# Mutating a minibinder against a Pseudoxanthomonas XRE-family regulator

The target is a Pseudoxanthomonas transcriptional regulator with an XRE-family helix-turn-helix domain.

Target sequence: MKLTSRIRIARQNAGLSQQELSERIGVTRGAVANWESDSEVTPTVEHMIRLAILTGVSFEWLATGRGAGNDDQESPHLVAAPEEFARDSDERSLLQLFREAPKQQRPLILDVVEVHARKRRA

Starting binder: MSEEERYLRREDDRFTRRIRRSARSEEDKERAPRILRRLRSAANDGSDAQMARAEAEVEREAAESEDAEFRETVEMFMAIMKFIHRNR

Here is the predicted structure of the unmutated complex.
């Protein structure tokens, strides 16, 4: 997968237009368009880091395409918060059940999880 | 803490794991903790001159590695540390 494609994916998954991304980085929309095309124009390292911050993707995945796979090798190319990825079926089930829970019950669920997580890390 | 700071701390943790995993030879296993410590200290607490010295020392030490993945991962970590230093 090309760098241009990874930039486009990161931007689109973050829900940002080329204009919005350019404004947040401090470049022109045309510069972002060139980064996503076969123009041979690439972002500087600093622009790539800002792009990764704004889109939430790992810098390694953005720069190299590496990090896809398991938990340590799969970089989330998420739009918002990479640490919210479910890594296995148990985590996926937990997230699904939490999302289905009434909003009034969610703080209680988090309290229980926090108590057990603290025991494991103490 | 800002969203930028949170992201950069996560990236520090990710690159720590990646550098250690890519350290396959006994020489790289010894290099990894020195490189991590030196760059973090300079980035967080160092002057511009101290950061430049740390970068040069890490570049020399990483160049001795025969493992391209190790060298590339160190370069990316160094880019993150330079960014942290400039924006602290």

All structures here are computed, so every effect on binding is a prediction rather than a measurement.

## Round 1: E11->V + F83->D

Binder E11, on helix 1, touches target S58 and hydrogen-bonds to the F59 backbone. Binder F83, on helix 4, rests against target E46, I49, R50 and I53. Mutating both brings a large predicted loss, and the starting design remains the current lead. The variant cannot be placed reliably. Valine has no hydrogen-bonding side chain and aspartate suits isoleucines poorly, so either could be responsible.

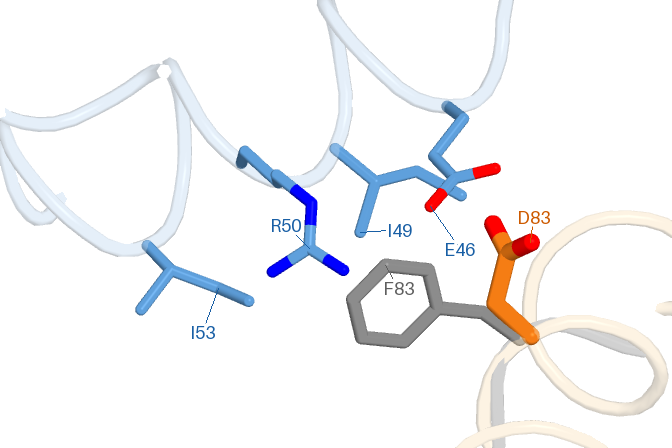
F83->D, overlaid on the earlier pose near target E46, I49, R50 and I53, with the old side chain gray, the new one orange and target residues blue. Only one of the repeated predictions is pictured each time, with dashes for its possible hydrogen bonds; the discussion ignores those that don't recur across predictions.

## Round 2: R14->Y

Binder R14, on helix 1, only grazes target S58. Tyrosine is predicted to strengthen binding, and this variant becomes the current lead. The binder shifts, and Y14 lies against target E60 and hydrogen-bonds to it. A ring tipped with a hydroxyl probably suits both glutamate's carbon stem and its carboxylate.

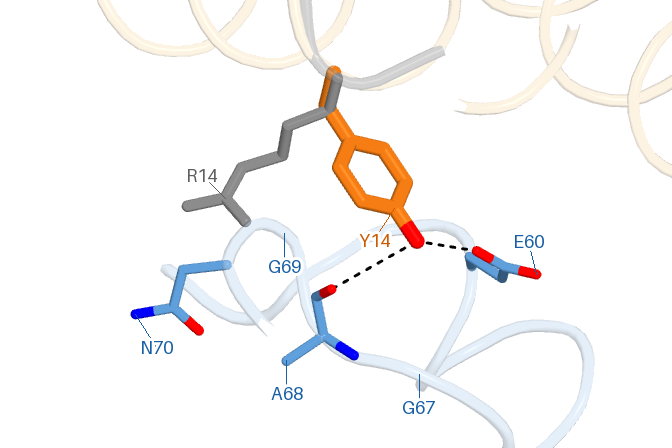
R14->Y near target E60 and G67 through N70.

## Round 3: E11->Q

Binder E11 still hydrogen-bonds to the target's F59 backbone. Glutamine is predicted to weaken binding. The pose changes, and Q11 merely brushes target S58 and F59. The two side chains are similar in size, which suggests that this backbone site prefers a charged acceptor.

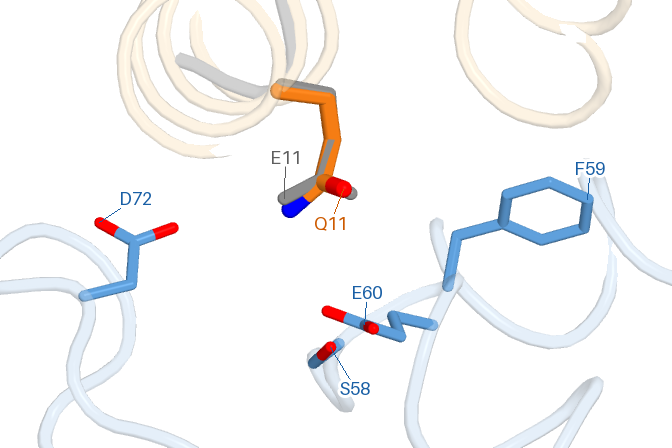
E11->Q beside target S58, F59 and E60.

## Round 4: R24->L

R24 sits in a binder loop and has no lasting contact with the target. Leucine is predicted to diminish binding sharply. No dependable pose emerges, and the contacts do not explain why.

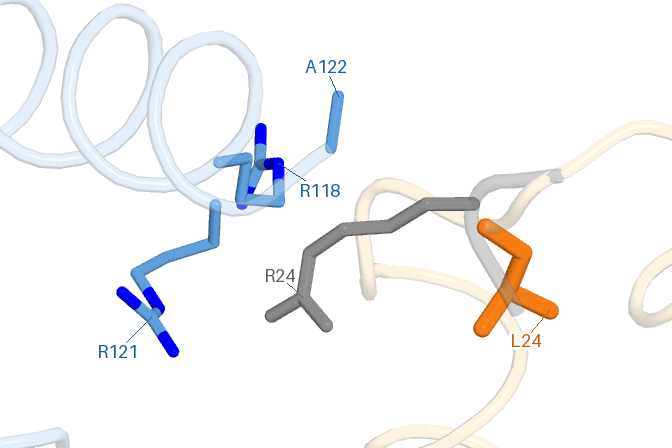
R24->L, overlaid on the earlier pose near target R118, R121 and A122.

## Round 5: Y7->S + M76->Y

Binder Y7, on helix 1, touches target A52, I53, G56 and V57 and hydrogen-bonds to the V57 and F59 backbones. Binder M76, on helix 4, meets target F59, E60 and T64. The pair gives a large predicted loss, with the binder's placement uncertain. Serine may be too short to replace the ring, tyrosine too bulky at 76, or both.

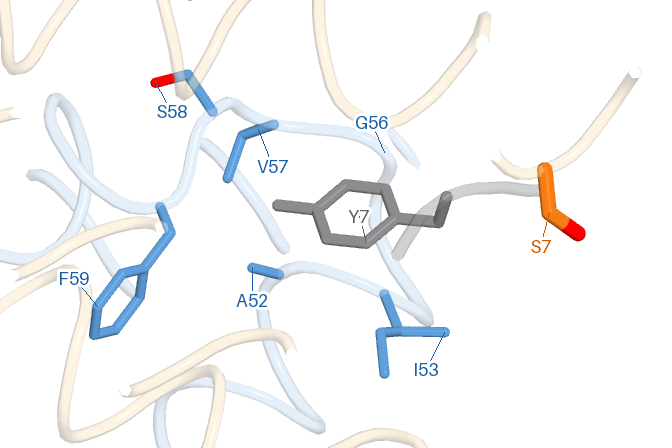
Y7->S, overlaid on the earlier pose near target A52, I53 and G56 through F59.

## Round 6: F15->Y

Binder F15, on helix 1, leans against target F59 and E60. Adding a hydroxyl is predicted to weaken binding. Y15 hydrogen-bonds to the target's E60 backbone, but the pose moves and binder M76 leaves target T64. The new bond apparently cannot repay the lost packing, even though binder R18 also moves away from the like-charged target R66.

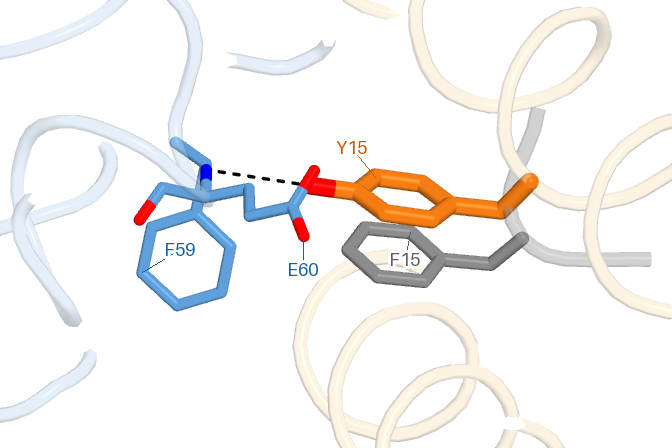
F15->Y beside target F59 and E60.

## Round 7: T73->L

Binder T73, on helix 4, has no consistent partner on the target. Leucine yields a predicted gain and joins Y14 in the current lead. In the adjusted pose, L73 just reaches target E60, while binder A79 loses target F59. These contacts explain little, although leucine's greater preference for helices may help.

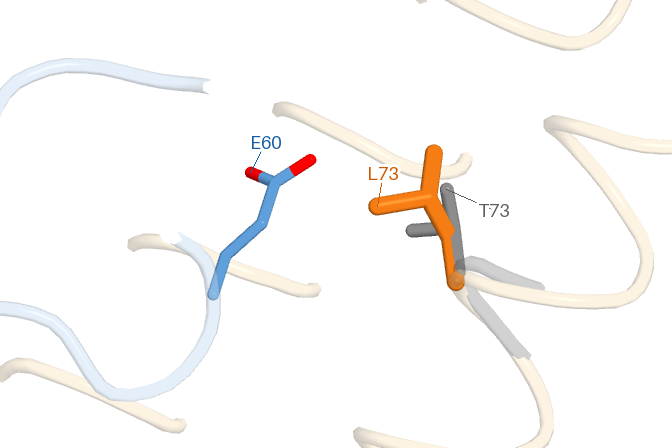
T73->L near target E60.

## Round 8: E69->F + M76->L

On binder helix 4, E69 makes no persistent target contact, while M76 lies at the target's F59, E60 and T64. Together the mutations are predicted to boost binding, and both enter the current lead. The binder resettles with F69 against target R66, L76 against target F59 and E60, and A79 back on target F59. The new ring might favor arginine's positive charge, or leucine might fit more snugly; this round cannot separate the two.

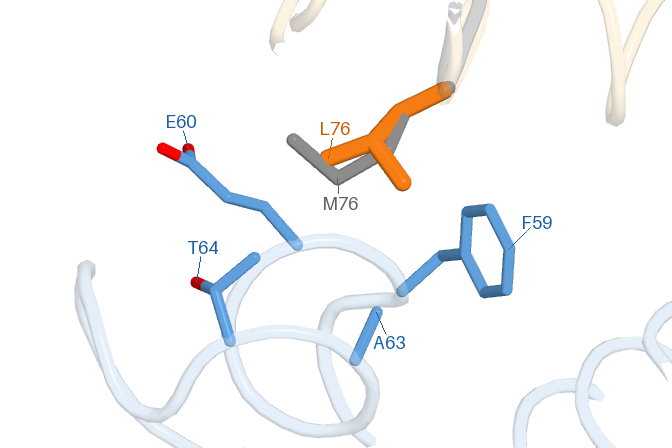
M76->L among target F59, E60, A63 and T64.

## Round 9: E11->F

In the current lead, E11 retains its hydrogen bond to the target's F59 backbone. Phenylalanine is predicted to weaken binding greatly. No convincing pose is found, plausibly because a bulky nonpolar ring cannot supply that bond.

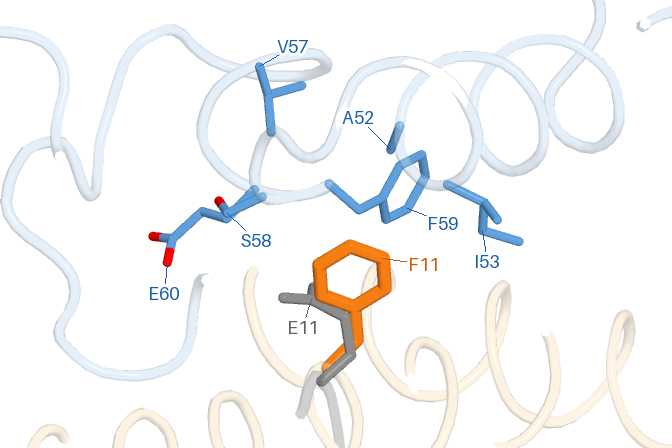
E11->F near target A52, I53 and V57 through E60.

## Round 10: E11->Y

Tyrosine now replaces the same binder glutamate at the target's F59 backbone. The result is a large predicted loss. Y11 contacts target S58 and F59 without the hydrogen bond, while binder Y14 and F15 lose their packing against target E60 and F59, respectively. The ring seems to disturb its neighbors.

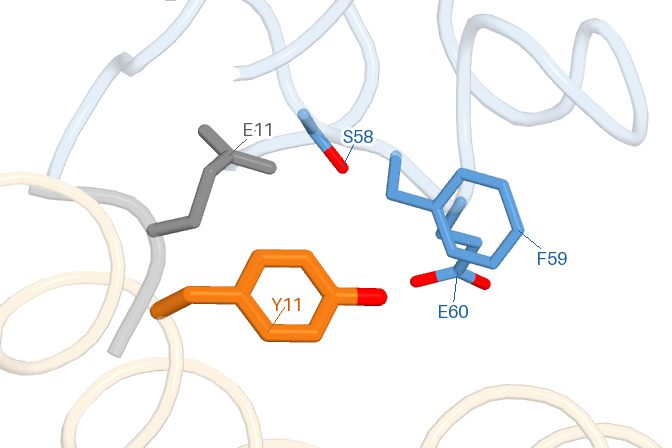
E11->Y beside target S58, F59 and E60.

## Round 11: F69->E

Binder F69, which rests on target R66, reverts to glutamate. Predicted binding is about the same, and the current lead keeps F69. E69 only skims R66, while binder R18, E72 and L76 gain packing against target E60, T64 and A63, respectively. With the ring dispensable, M76->L is the likelier source of the predicted gain in round 8.

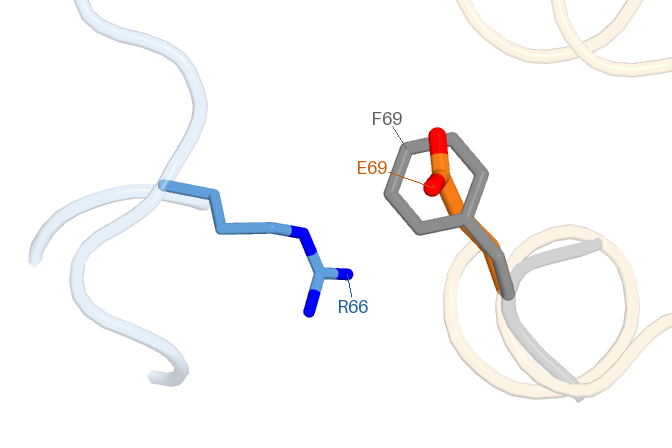
F69->E beside target R66.

## Round 12: R21->S

Binder R21, on helix 1, has no regular contact with the target. Serine leaves predicted binding essentially unchanged and is not adopted. S21 finds no partner either, so this position probably contributes little to the interface.

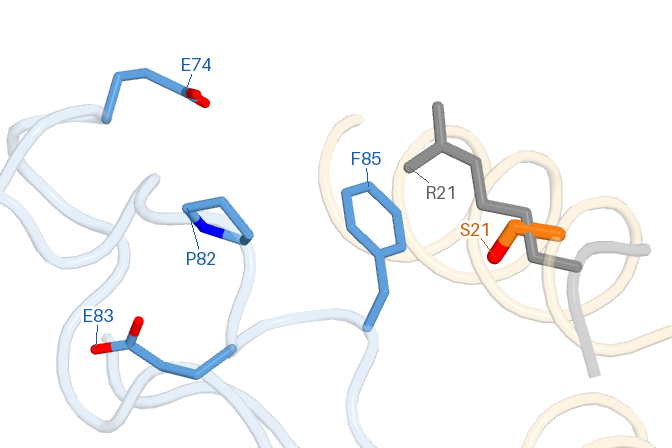
R21->S with target E74, P82, E83 and F85.

## Round 13: Y14->D

Binder Y14 lies along target E60 and hydrogen-bonds to it. Aspartate is predicted to diminish binding severely, and the pose becomes unreliable. The likely reason is that it removes the ring and its donor while bringing a negative charge toward E60.

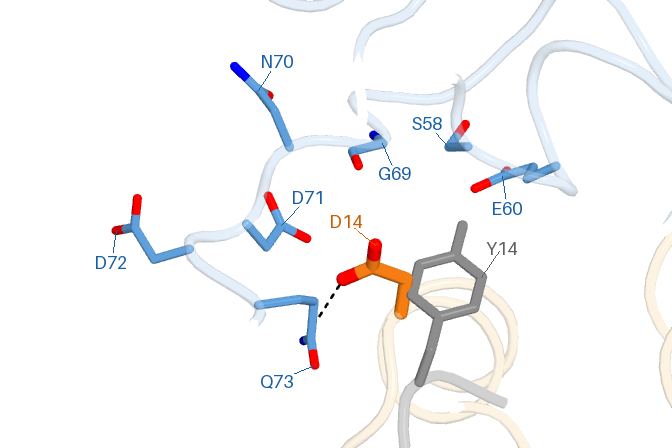
Y14->D near target S58, E60 and G69 through Q73.

## Round 14: L76->I + R86->F

On helix 4, binder L76 touches target F59 and E60, and binder R86 forms a salt bridge with target E46. A large predicted loss follows the two mutations. I76 keeps only F59, F86 has no stable partner, and binder Y14, F15 and A79 all lose packing. The broken salt bridge and isoleucine's branch near the backbone are both plausible causes.

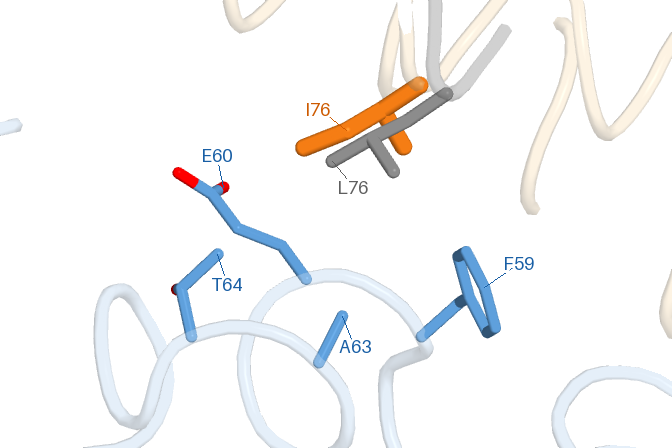
L76->I among target F59, E60, A63 and T64.

## Round 15: R24->Y + I80->N

Binder R24 makes no sustained target contact, whereas I80, on helix 4, nestles against target I49 and F59. This pair is predicted to weaken binding substantially. Y24 reaches target R87, but N80 hardly meets target I49. Binder Y7 also loses its bond to target F59, and binder Y14 its packing against target E60. A polar amide probably suits the hydrophobic patch poorly, though the loop mutation may contribute.

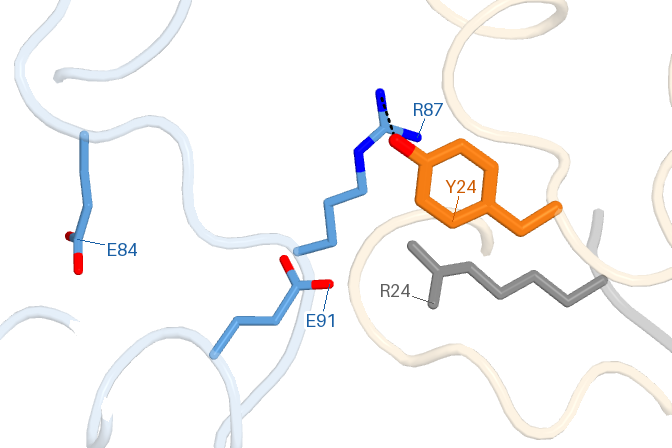
R24->Y near target E84, R87 and E91.

## Round 16: R24->K + I80->A

Here the binder loop keeps its positive charge, while binder I80, against target I49 and F59, shrinks to alanine. The predicted loss is large. K24 finds no lasting partner, binder A80 only grazes target I49, and binder Y7, L8 and F15 lose contacts. Since lysine is a conservative replacement, missing bulk at 80 is the likelier cause, though round 4 shows that position 24 can matter.

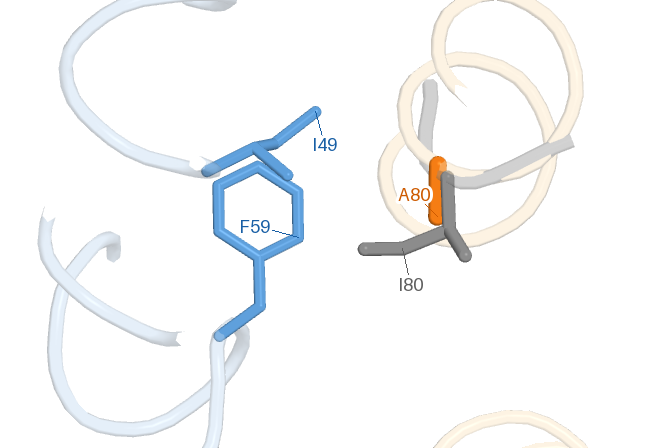
I80->A beside target I49 and F59.

## Round 17: R10->Y

Binder R10, on helix 1, hydrogen-bonds to the target's G56 backbone. Tyrosine is predicted to diminish binding. Y10 makes only glancing contact with target A80 and R99, probably a poor trade for arginine's bond to the loop.

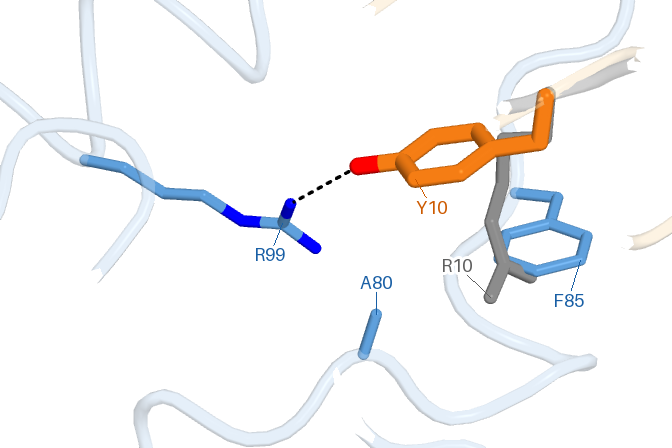
R10->Y near target A80, F85 and R99.

## Round 18: L73->G + L76->H

Binder L73 lightly touches target E60, and binder L76 sits against target F59 and E60. Replacing both produces a large predicted loss, with no well-defined pose. Glycine may destabilize helix 4, and the more polar histidine may fit poorly beside F59.

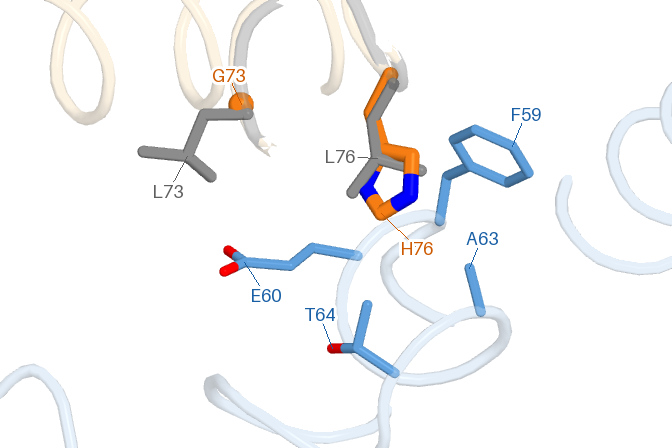
L73->G + L76->H, overlaid on the earlier pose near target F59, E60, A63 and T64.

## Round 19: F83->Y

Binder F83 covers target E46, I49, R50 and I53. Tyrosine is predicted to be roughly neutral, so the current lead stands. Y83 keeps the same partners, although the pose shifts and binder N87 loses its hydrogen bond to target R50. The shared aromatic ring appears to be what counts.

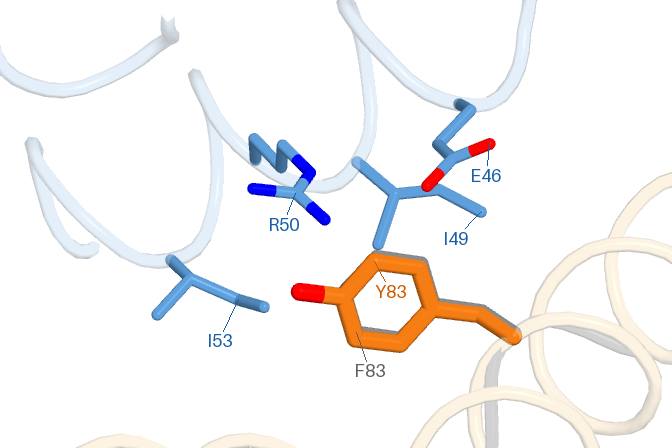
F83->Y among target E46, I49, R50 and I53.

## The final design

The best design is the lead from round 8, carrying R14->Y + E69->F + T73->L + M76->L. It shows a large predicted gain over the start, and its interface is modeled with confidence.

Final binder: MSEEERYLRREDDYFTRRIRRSARSEEDKERAPRILRRLRSAANDGSDAQMARAEAEVEREAAESEDAFFRELVELFMAIMKFIHRNR

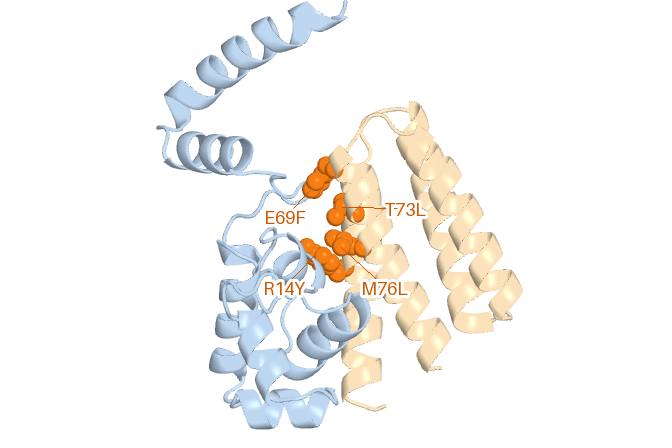
The final complex, with the target pale blue, the binder pale orange and side chains that differ from the start as orange spheres.

## What this target wants from a binder

The predictions favor two binder helices meeting around target F59 and E60. On helix 1, Y7, R10 and E11 hydrogen-bond to the target backbone between G56 and F59, and glutamate outperforms every alternative tried at 11. Tyrosine is favored at 14, where it engages target E60, but phenylalanine at 15.

On helix 4, the predictions favor leucine at 73 and 76, a sizable hydrophobic side chain at 80 for target I49 and F59, and either phenylalanine or tyrosine at 83. Binder R18, E72 and R86 add salt bridges to target E60, R66 and E46, respectively. The evidence for positions 7, 80 and 86 comes from paired mutations and is less certain.

The predictions argue against acidic residues at binder positions 14 and 83, rings at 11, and small or polar residues at 80. Positions 21 and 69 tolerate the mutations tried, but R24 is best kept: every variant that changes it shows a large predicted loss, although it has no regular partner on the target.